# Mutating a nanobody against a Bacillaceae pentapeptide repeat protein

The target was a pentapeptide repeat-containing protein from Bacillaceae.

Target sequence: MASKIKIEQPKIPQGLFQANFQDMDENYLNMCIISNCSITEEDIDKICFEQVVFKNVIFIDVTFRNIELIDVTFEKCDLSNTDFSNASIHRVEFKDSKILGLNLPEATLRNVLFDNCHANLSSFGYANLK

Starting nanobody, numbered sequentially along its chain: QVQLVESGGGLVQAGGSLRLSCAVSGRTDMIKAMGWFRQAPGKEREFVAGIYLSTGGIYVADSAKGRFTISRDNAKNSVYLQMDSLKPEDTALYYCAAADNVGPRRRRRRRFQLYWGQGTQVTVSS

Folding the sequences together gives this model.
Amino acid sequence: MASKIKIEQPKIPQGLFQANFQDMDENYLNMCIISNCSITEEDIDKICFEQVVFKNVIFIDVTFRNIELIDVTFEKCDLSNTDFSNASIHRVEFKDSKILGLNLPEATLRNVLFDNCHANLSSFGYANLK
Amino acid sequence: QVQLVESGGGLVQAGGSLRLSCAVSGRTDMIKAMGWFRQAPGKEREFVAGIYLSTGGIYVADSAKGRFTISRDNAKNSVYLQMDSLKPEDTALYYCAAADNVGPRRRRRRRFQLYWGQGTQVTVSS
């Protein structure tokens, strides 16, 4: 008999405005979808994404130290070698995404789901499993 | 604190045009973005087009690109959706939407608030 652990999914409302990273104000972006683009050469401390969907986004040379993610979905994203040190991650899903080398030292993760992702030892799921 | 009233919906033949209007009233100084969404029967509400007021950024969904144009008139506190080359698939209830950033801007806990109009029906006959 298979055991199933229930992980809380991101709580994202309907009706997300489309946005780009440049629409962010004061290191905070919420209630939007960012899609079909790349985020490149960013080095930001304490950036926060809340109720955001990233779809088909490539992160290149990105460091978001002390990032806070609340109710976020990464779908078909490439986060390879991206630095999320000291991240606070709550109700986040990585779906169909490349997270190889995603750096999560000292991160706190609650309710994190990895679905069909490419990962290695530096990719950590601390969600409640089994 | 923000009220949105849509107008301009109706019945139109395929290939025709409609112009939707949204009048915005109330506390408009905190509005960050405005736009249009639609919901067809049995489908989820989907983004159609939007404007970010501080940056002037304009976004149009792929299904509407090249056919729909969003614009704004600050003097009248109005947002418009010009809909050209309409298809039966565009049949839906169209909602005006606004997003503001209420509460202290320096706190990461400050919630984004969405406001919706009542919707205006667009029906495109073949």
């Amino acid at each position: 008999m298979a055991s199933k652990i229930k992980i809380e999914q991101p709580k994202i409302p309907q009706g997300l405005f489309q946005a780009n990273f440049q629409d962010m104000d004061e290191n905070y972006l919420n209630m939007c979808i960012i899609s079909n683009c790349s985020i490149t050469e960013e080095d930001i401390d304490k950036i926060c994404f809340e109720q955001v969907v990233f779809k088909n986004v490539i992160f290149i040379d990105v460091t978001f130290r002390n990032i806070e993610l609340i109710d976020v979905t990464f779908e078909k994203c490439d986060l390879s070698n991206t630095d999320f040190s000291n991240a606070s991650i709550h109700r986040v899903e990585f779906k169909d995404s490349k997270i190889l080398g995603l750096n999560l030292p000292e991160a706190t993760l609650r309710n994190v789901l990895f679905d069909n992702c490419h990962a290695n030892l530096s990719s950590f799921g601390y969600a409640n499993l089994k | 604190q923000v009220q949105l009233v849509e107008s301009g919906g109706g019945l139109v033949q395929a290939g025709g045009s409609l112009r939707l209007s949204c009048a915005v009233s109330g506390r408009t100084d905190m509005i960050k973005a405005m736009g249009w969404f639609r919901q067809a029967p049995g489908k989820e509400r989907e983004f159609v087009a939007g404007i970010y007021l501080s940056t002037g950024g304009i976004y149009v969904a792929d299904s509407a690109k090249g056919r729909f144009t969003i614009s704004r008139d600050n003097a009248k506190n109005s947002v418009y959706l010009q809909m050209d080359s309409l298809k039966p698939e565009d049949t839906a209830l169209y909602y005006c939407a606004a997003a503001d950033n209420v509460g202290p801007r320096r706190r990461r806990r400050r919630r984004f608030q969405l406001y919706w109009g009542q919707g205006t029906q667009v029906t495109v006959s073949s």

All structures and outcomes here were computed rather than measured, and real binding may differ.

## M34->V

Basically, M34->V pushed predicted binding neither up nor down. Both side chains at this CDR1 position only grazed target F17. The pose shifted, bringing binder P104 against target Y28 but breaking a salt bridge to target E50 and a hydrogen bond to target N30. The starting design remained the running best.

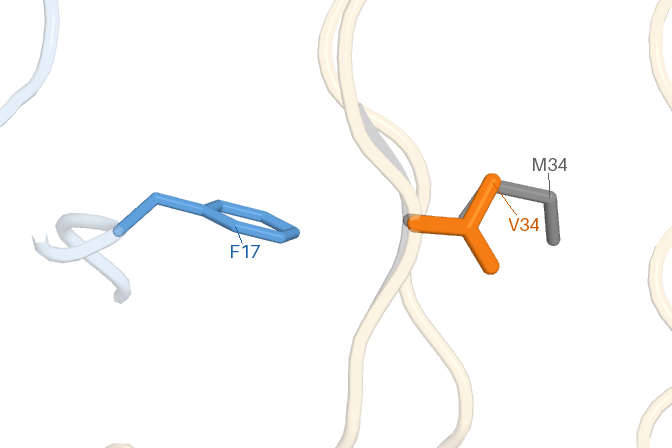
M34->V beside target F17, with the old side chain gray, the new one orange and the target blue. Dashes in these pictures mark polar contacts in a single prediction; the text counts only contacts that most of the models share.

## R105->K

The R105->K mutant was predicted to leave the nanobody about as able to bind. Neither residue at this CDR3 position held a steady target contact, and the positive charge was preserved. Binder R106 settled against target E50 without evident benefit, and the mutation was dropped.

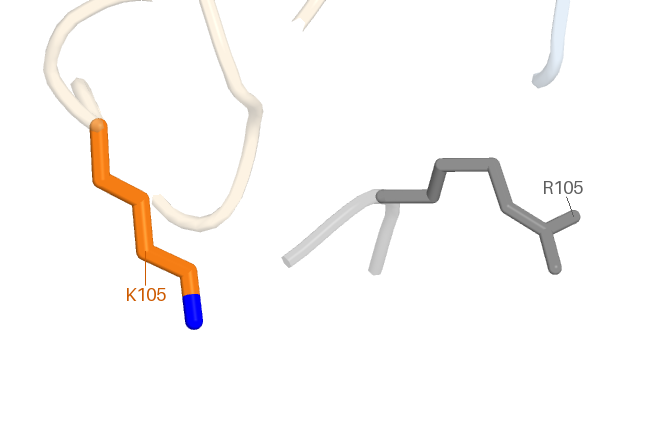
R105->K, with the old binder laid onto the new pose and no target residue near enough to draw.

## Y52->S

For Y52->S, the prediction was strongly unfavorable. In CDR2, the tyrosine had rested against target F17, Q18, A19 and D23 and hydrogen-bonded to the Q18 backbone. With serine, no reliable pose emerged, probably because so short a side chain could not cover the same surface.

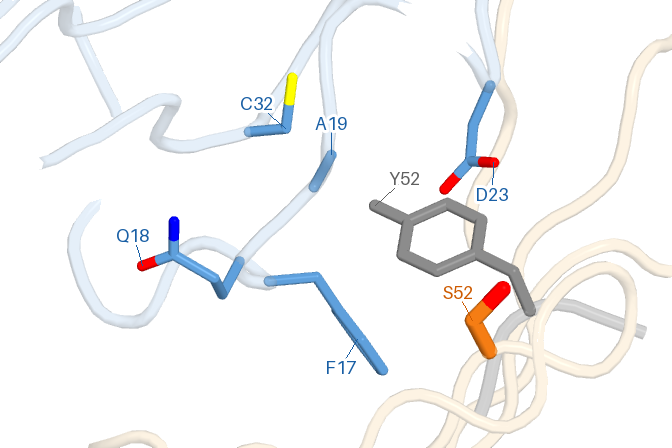
Y52->S with target F17, Q18, A19, D23 and C32.

## F112->Q

When it came to F112->Q, modelled binding got better. This CDR3 residue kept its packing and backbone hydrogen bond with target N30, while glutamine added contact with target M31 and a hydrogen bond to its backbone. That bond, impossible for a phenyl ring, plausibly outweighed the lost packing of binder Y52 against target Q18. This mutant became the running best.

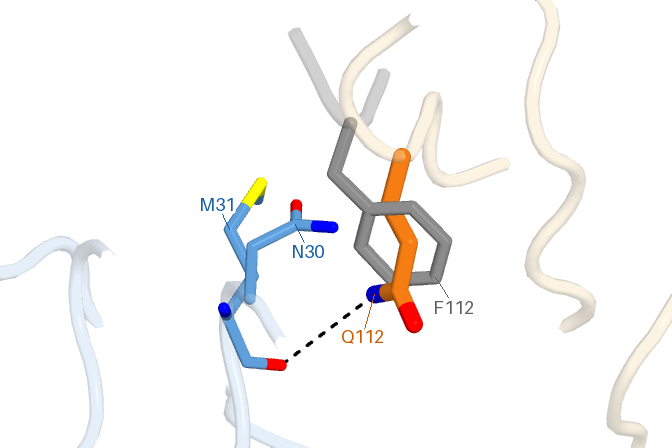
F112->Q with target N30 and M31.

## R111->E

In the presence of R111->E, predicted binding appeared greatly diminished. The CDR3 arginine had formed a salt bridge with target E50 and a hydrogen bond with target Q51. The mutant could not be placed with confidence, and repulsion between the new glutamate and target E50 was a likely cause.

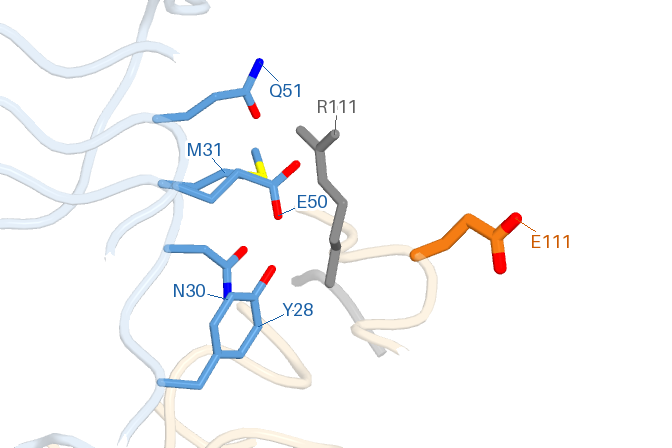
R111->E laid onto the earlier pose, with target Y28, N30, M31, E50 and Q51.

## G35->K, Y59->D and R111->Q

Together, G35->K, Y59->D and R111->Q pushed predicted binding sharply downward. G35 in CDR1 had skimmed target F17, Y59 in CDR2 had lain along target Q18 to N20 and hydrogen-bonded to N20 and D23, and binder R111 had paired with target E50. No dependable pose remained. Crowding, the missing ring or altered charges could each have contributed, but their effects could not be separated.

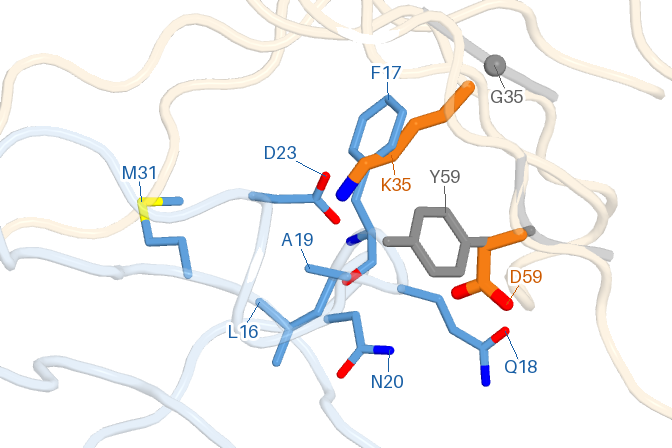
Y59->D and G35->K laid onto the earlier pose, with target L16 to N20, D23 and M31.

## A97->L

The A97->L mutant was predicted to be far less able to bind. The alanine, at the base of CDR3, had sat against target F17, a ring also contacted by binder A33, F37 and F47. Leucine gave no trustworthy pose, suggesting that this cluster had little spare room.

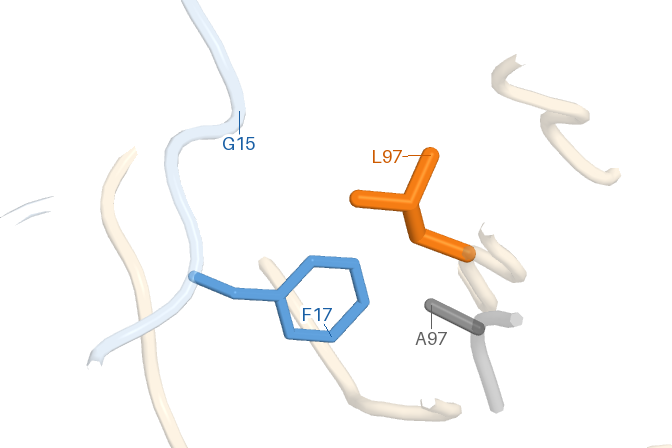
A97->L with target G15 and F17.

## T55->N

The computed effect of T55->N was unfavorable. The CDR2 threonine had hydrogen-bonded to target D23, which asparagine hardly contacted. Binder Y52 and Y59 also lost their packing against that aspartate, and Y59 lost its bond to the target N20 backbone. Asparagine can donate hydrogen bonds too, so geometry probably mattered as well as polarity.

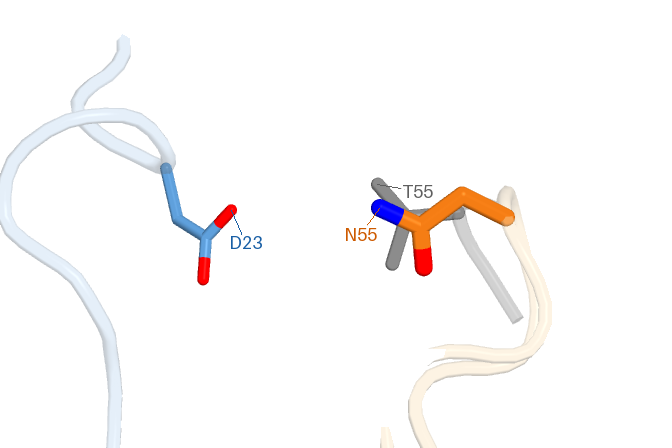
T55->N beside target D23, with the old binder laid onto the new pose.

## A99->G

As for A99->G, modelled binding got much worse. The CDR3 alanine had only brushed target F17, yet glycine left the pose uncertain. So slight a contact did not explain the loss, although glycine's extra backbone freedom may have loosened the loop.

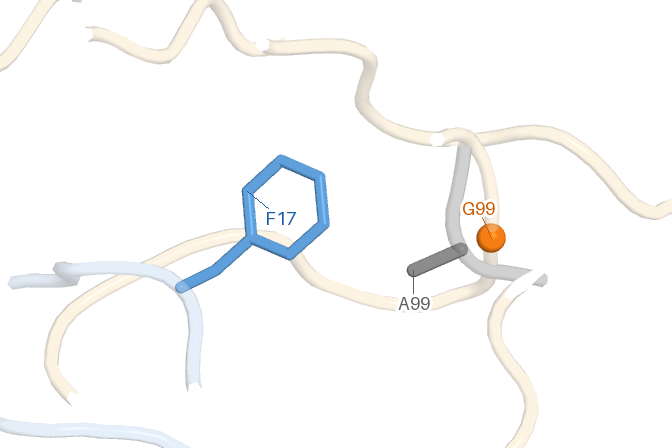
A99->G laid onto the earlier pose, beside target F17.

## R110->G

With R110->G, predicted binding appeared much diminished. The CDR3 arginine had made only glancing contact with target Y28 and N30, and glycine gained a backbone hydrogen bond to Y28. However, binder R107 lost its salt bridge to target E68, while binder R109 and Y59 lost packing against target Y28 and D23, respectively. A more flexible, less positive loop may have been responsible.

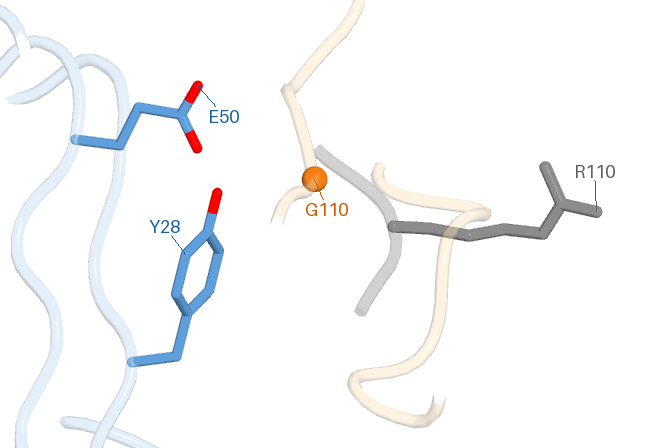
R110->G with target Y28 and E50.

## A97->I

Basically, A97->I drove predicted binding far downward. Isoleucine still met target F17, but the packing around that ring changed, with binder Y52 gaining contact and binder L114 losing it. Taken with the leucine result, this suggested that position 97 needed a small residue, even beside a hydrophobic partner.

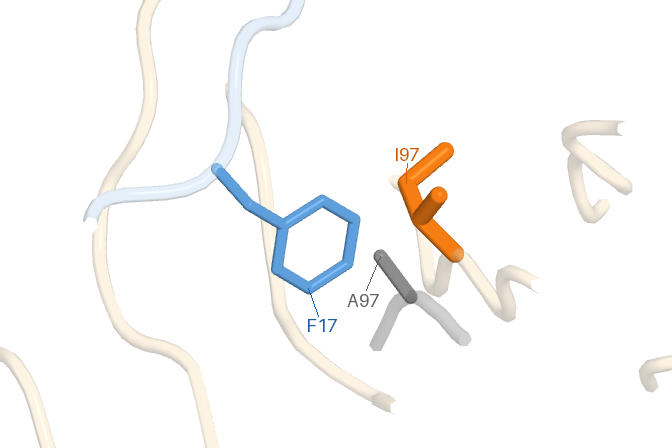
A97->I beside target F17.

## Q112->K

The Q112->K mutant was predicted to leave the nanobody better able to bind. Lysine gave up glutamine's contacts with target N30 and M31 and found no steady partner. In a shifted pose, binder K32 instead packed against and hydrogen-bonded to target N30, while binder R107, R109 and L114 lost contacts. The benefit therefore seemed indirect. K112 replaced glutamine in the running best.

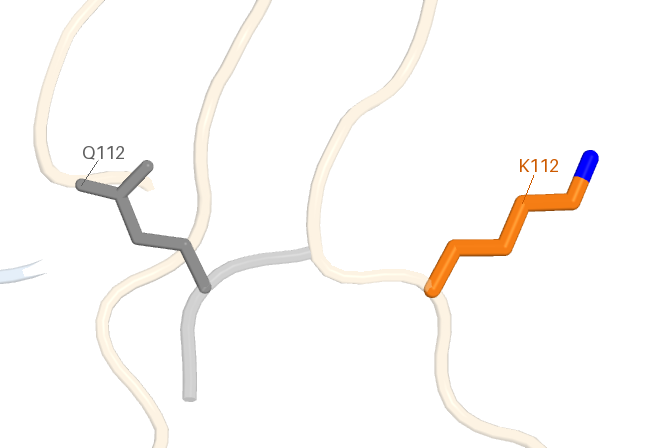
Q112->K, with the old binder laid onto the new pose and no target residue near enough to draw.

## P104->E

For P104->E, the computed verdict was heavily unfavorable. The CDR3 proline had nestled against target Y28, C48 and I70, a largely nonpolar patch that probably suited a carboxylate poorly. Glutamate held no lasting contact, the pose moved, and binder K32 let go of target N30. New salt bridges from binder R105 and K112 to target E26 and E50 did not compensate.

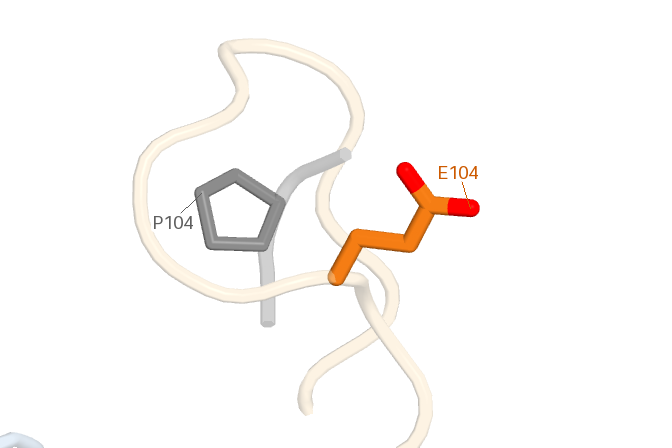
P104->E, with the old binder laid onto the new pose and no target residue within drawing range.

## S54->R

Now, when it came to S54->R, predicted binding improved. The CDR2 serine had scarcely reached target D25. Arginine lay against it, formed a salt bridge, and hydrogen-bonded to the backbones of target Q22 and M24, so its length and charge seemed well matched to this acidic stretch. Binder L114 also regained target F17. R54 joined K112 in the running best.

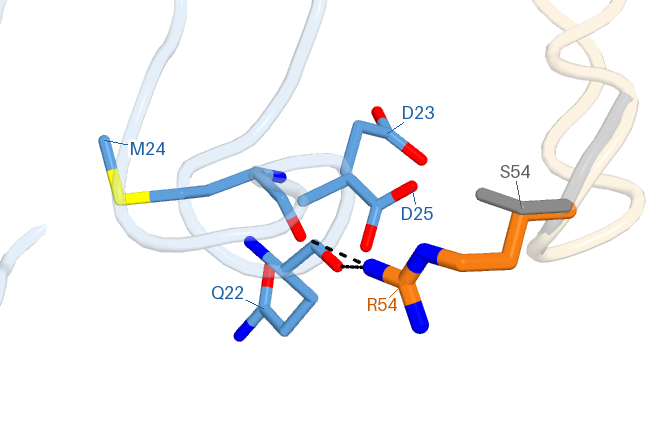
S54->R with target Q22, D23, M24 and D25.

## Y52->W, A99->L and R108->P

In the presence of Y52->W, A99->L and R108->P, modelled binding appeared enhanced. Tryptophan kept tyrosine's contacts, including the bond to the target Q18 backbone, and added target F17, L29 and C32. Leucine kept target F17 and reached target M31, while CDR3 position 108 had no steady contact before or after.

Broader hydrophobic packing plausibly outweighed the loss of two hydrogen bonds to target N30 and a contact with target I70, though no single mutation could be credited. All three entered the running best.

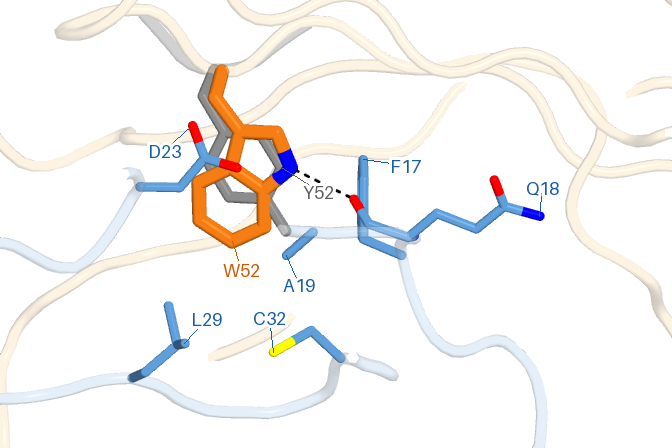
Y52->W with target F17, Q18, A19, D23, L29 and C32.

## P104->K

P104->K moved predicted binding essentially nowhere. Lysine leaned on target Y28 and C48 as proline had, perhaps through its long hydrocarbon stem, so the ring itself seemed dispensable. Binder R105 and R106 lost salt bridges, and binder Q113 switched its hydrogen bond from target Y28 to N30. The running best kept proline.

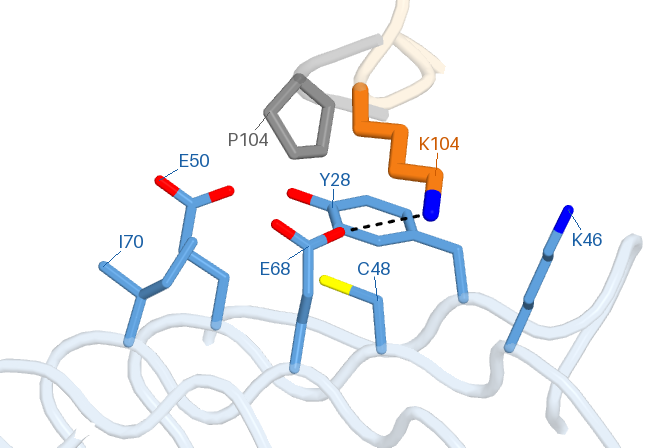
P104->K with target Y28, K46, C48, E50, E68 and I70.

## N101->R

The N101->R mutant was predicted to bind about as well as the running best. The CDR3 asparagine had lightly touched target D25 and Y28, whereas arginine formed salt bridges with target D25 and E26. The cost of stripping water from those charges may have cancelled their attraction. The mutation was not kept.

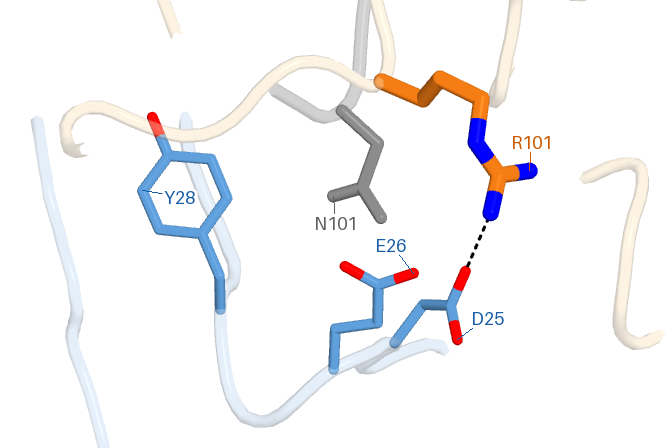
N101->R with target D25, E26 and Y28.

## W52->K

The prediction for W52->K was strongly unfavorable. Lysine bonded to the target D23 backbone and paired with target D25, but abandoned tryptophan's contacts with target F17, Q18, A19, L29 and C32. Binder R54 and T55 also lost hydrogen bonds. As with serine, the missing aromatic surface was the likely problem.

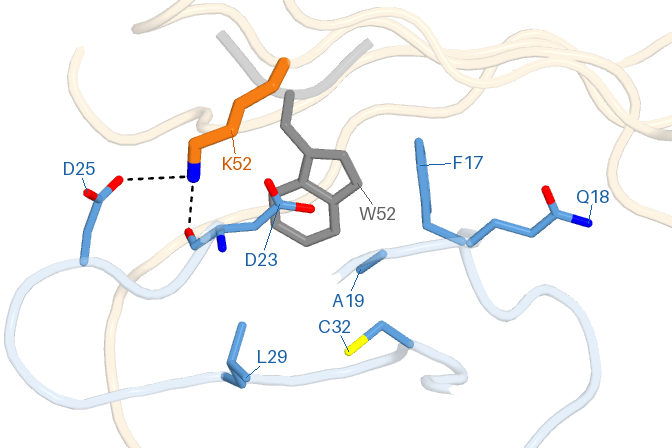
W52->K with target F17, Q18, A19, D23, D25, L29 and C32.

## The final design and what the target favored

The overall best carried Y52->W, S54->R, A99->L, R108->P and F112->K. It had a confidently modelled interface and was predicted to bind far better than the start.

Final sequence: QVQLVESGGGLVQAGGSLRLSCAVSGRTDMIKAMGWFRQAPGKEREFVAGIWLRTGGIYVADSAKGRFTISRDNAKNSVYLQMDSLKPEDTALYYCAALDNVGPRRRPRRRKQLYWGQGTQVTVSS

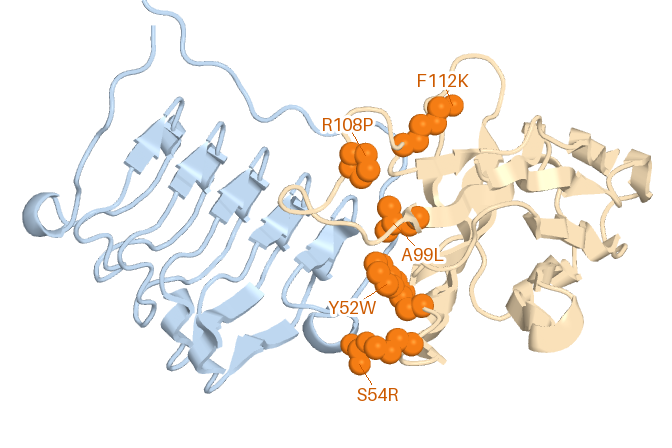
The final complex, with the target pale blue, the binder pale orange and side chains that differ from the start as orange spheres.

The predictions favored a hydrophobic enclosure for target F17, built from binder A33, F37, F47, W52, A97 and L99. Within it, they preferred a large aromatic at 52 and a small side chain at 97. Along target N20 to D25, they favored arginine at binder position 54 and the hydrogen bonds of binder T55 and Y59.

In CDR3, they favored a residue at 104 able to pack against target Y28 and C48, lysine over glutamine or phenylalanine at 112, and an arginine-rich loop facing target E26, E50 and E68. They argued against acidic residues at binder positions 104 and 111, glycine at 99 and 110, extra bulk at 97, and trading aromatic packing at 52 for a salt bridge.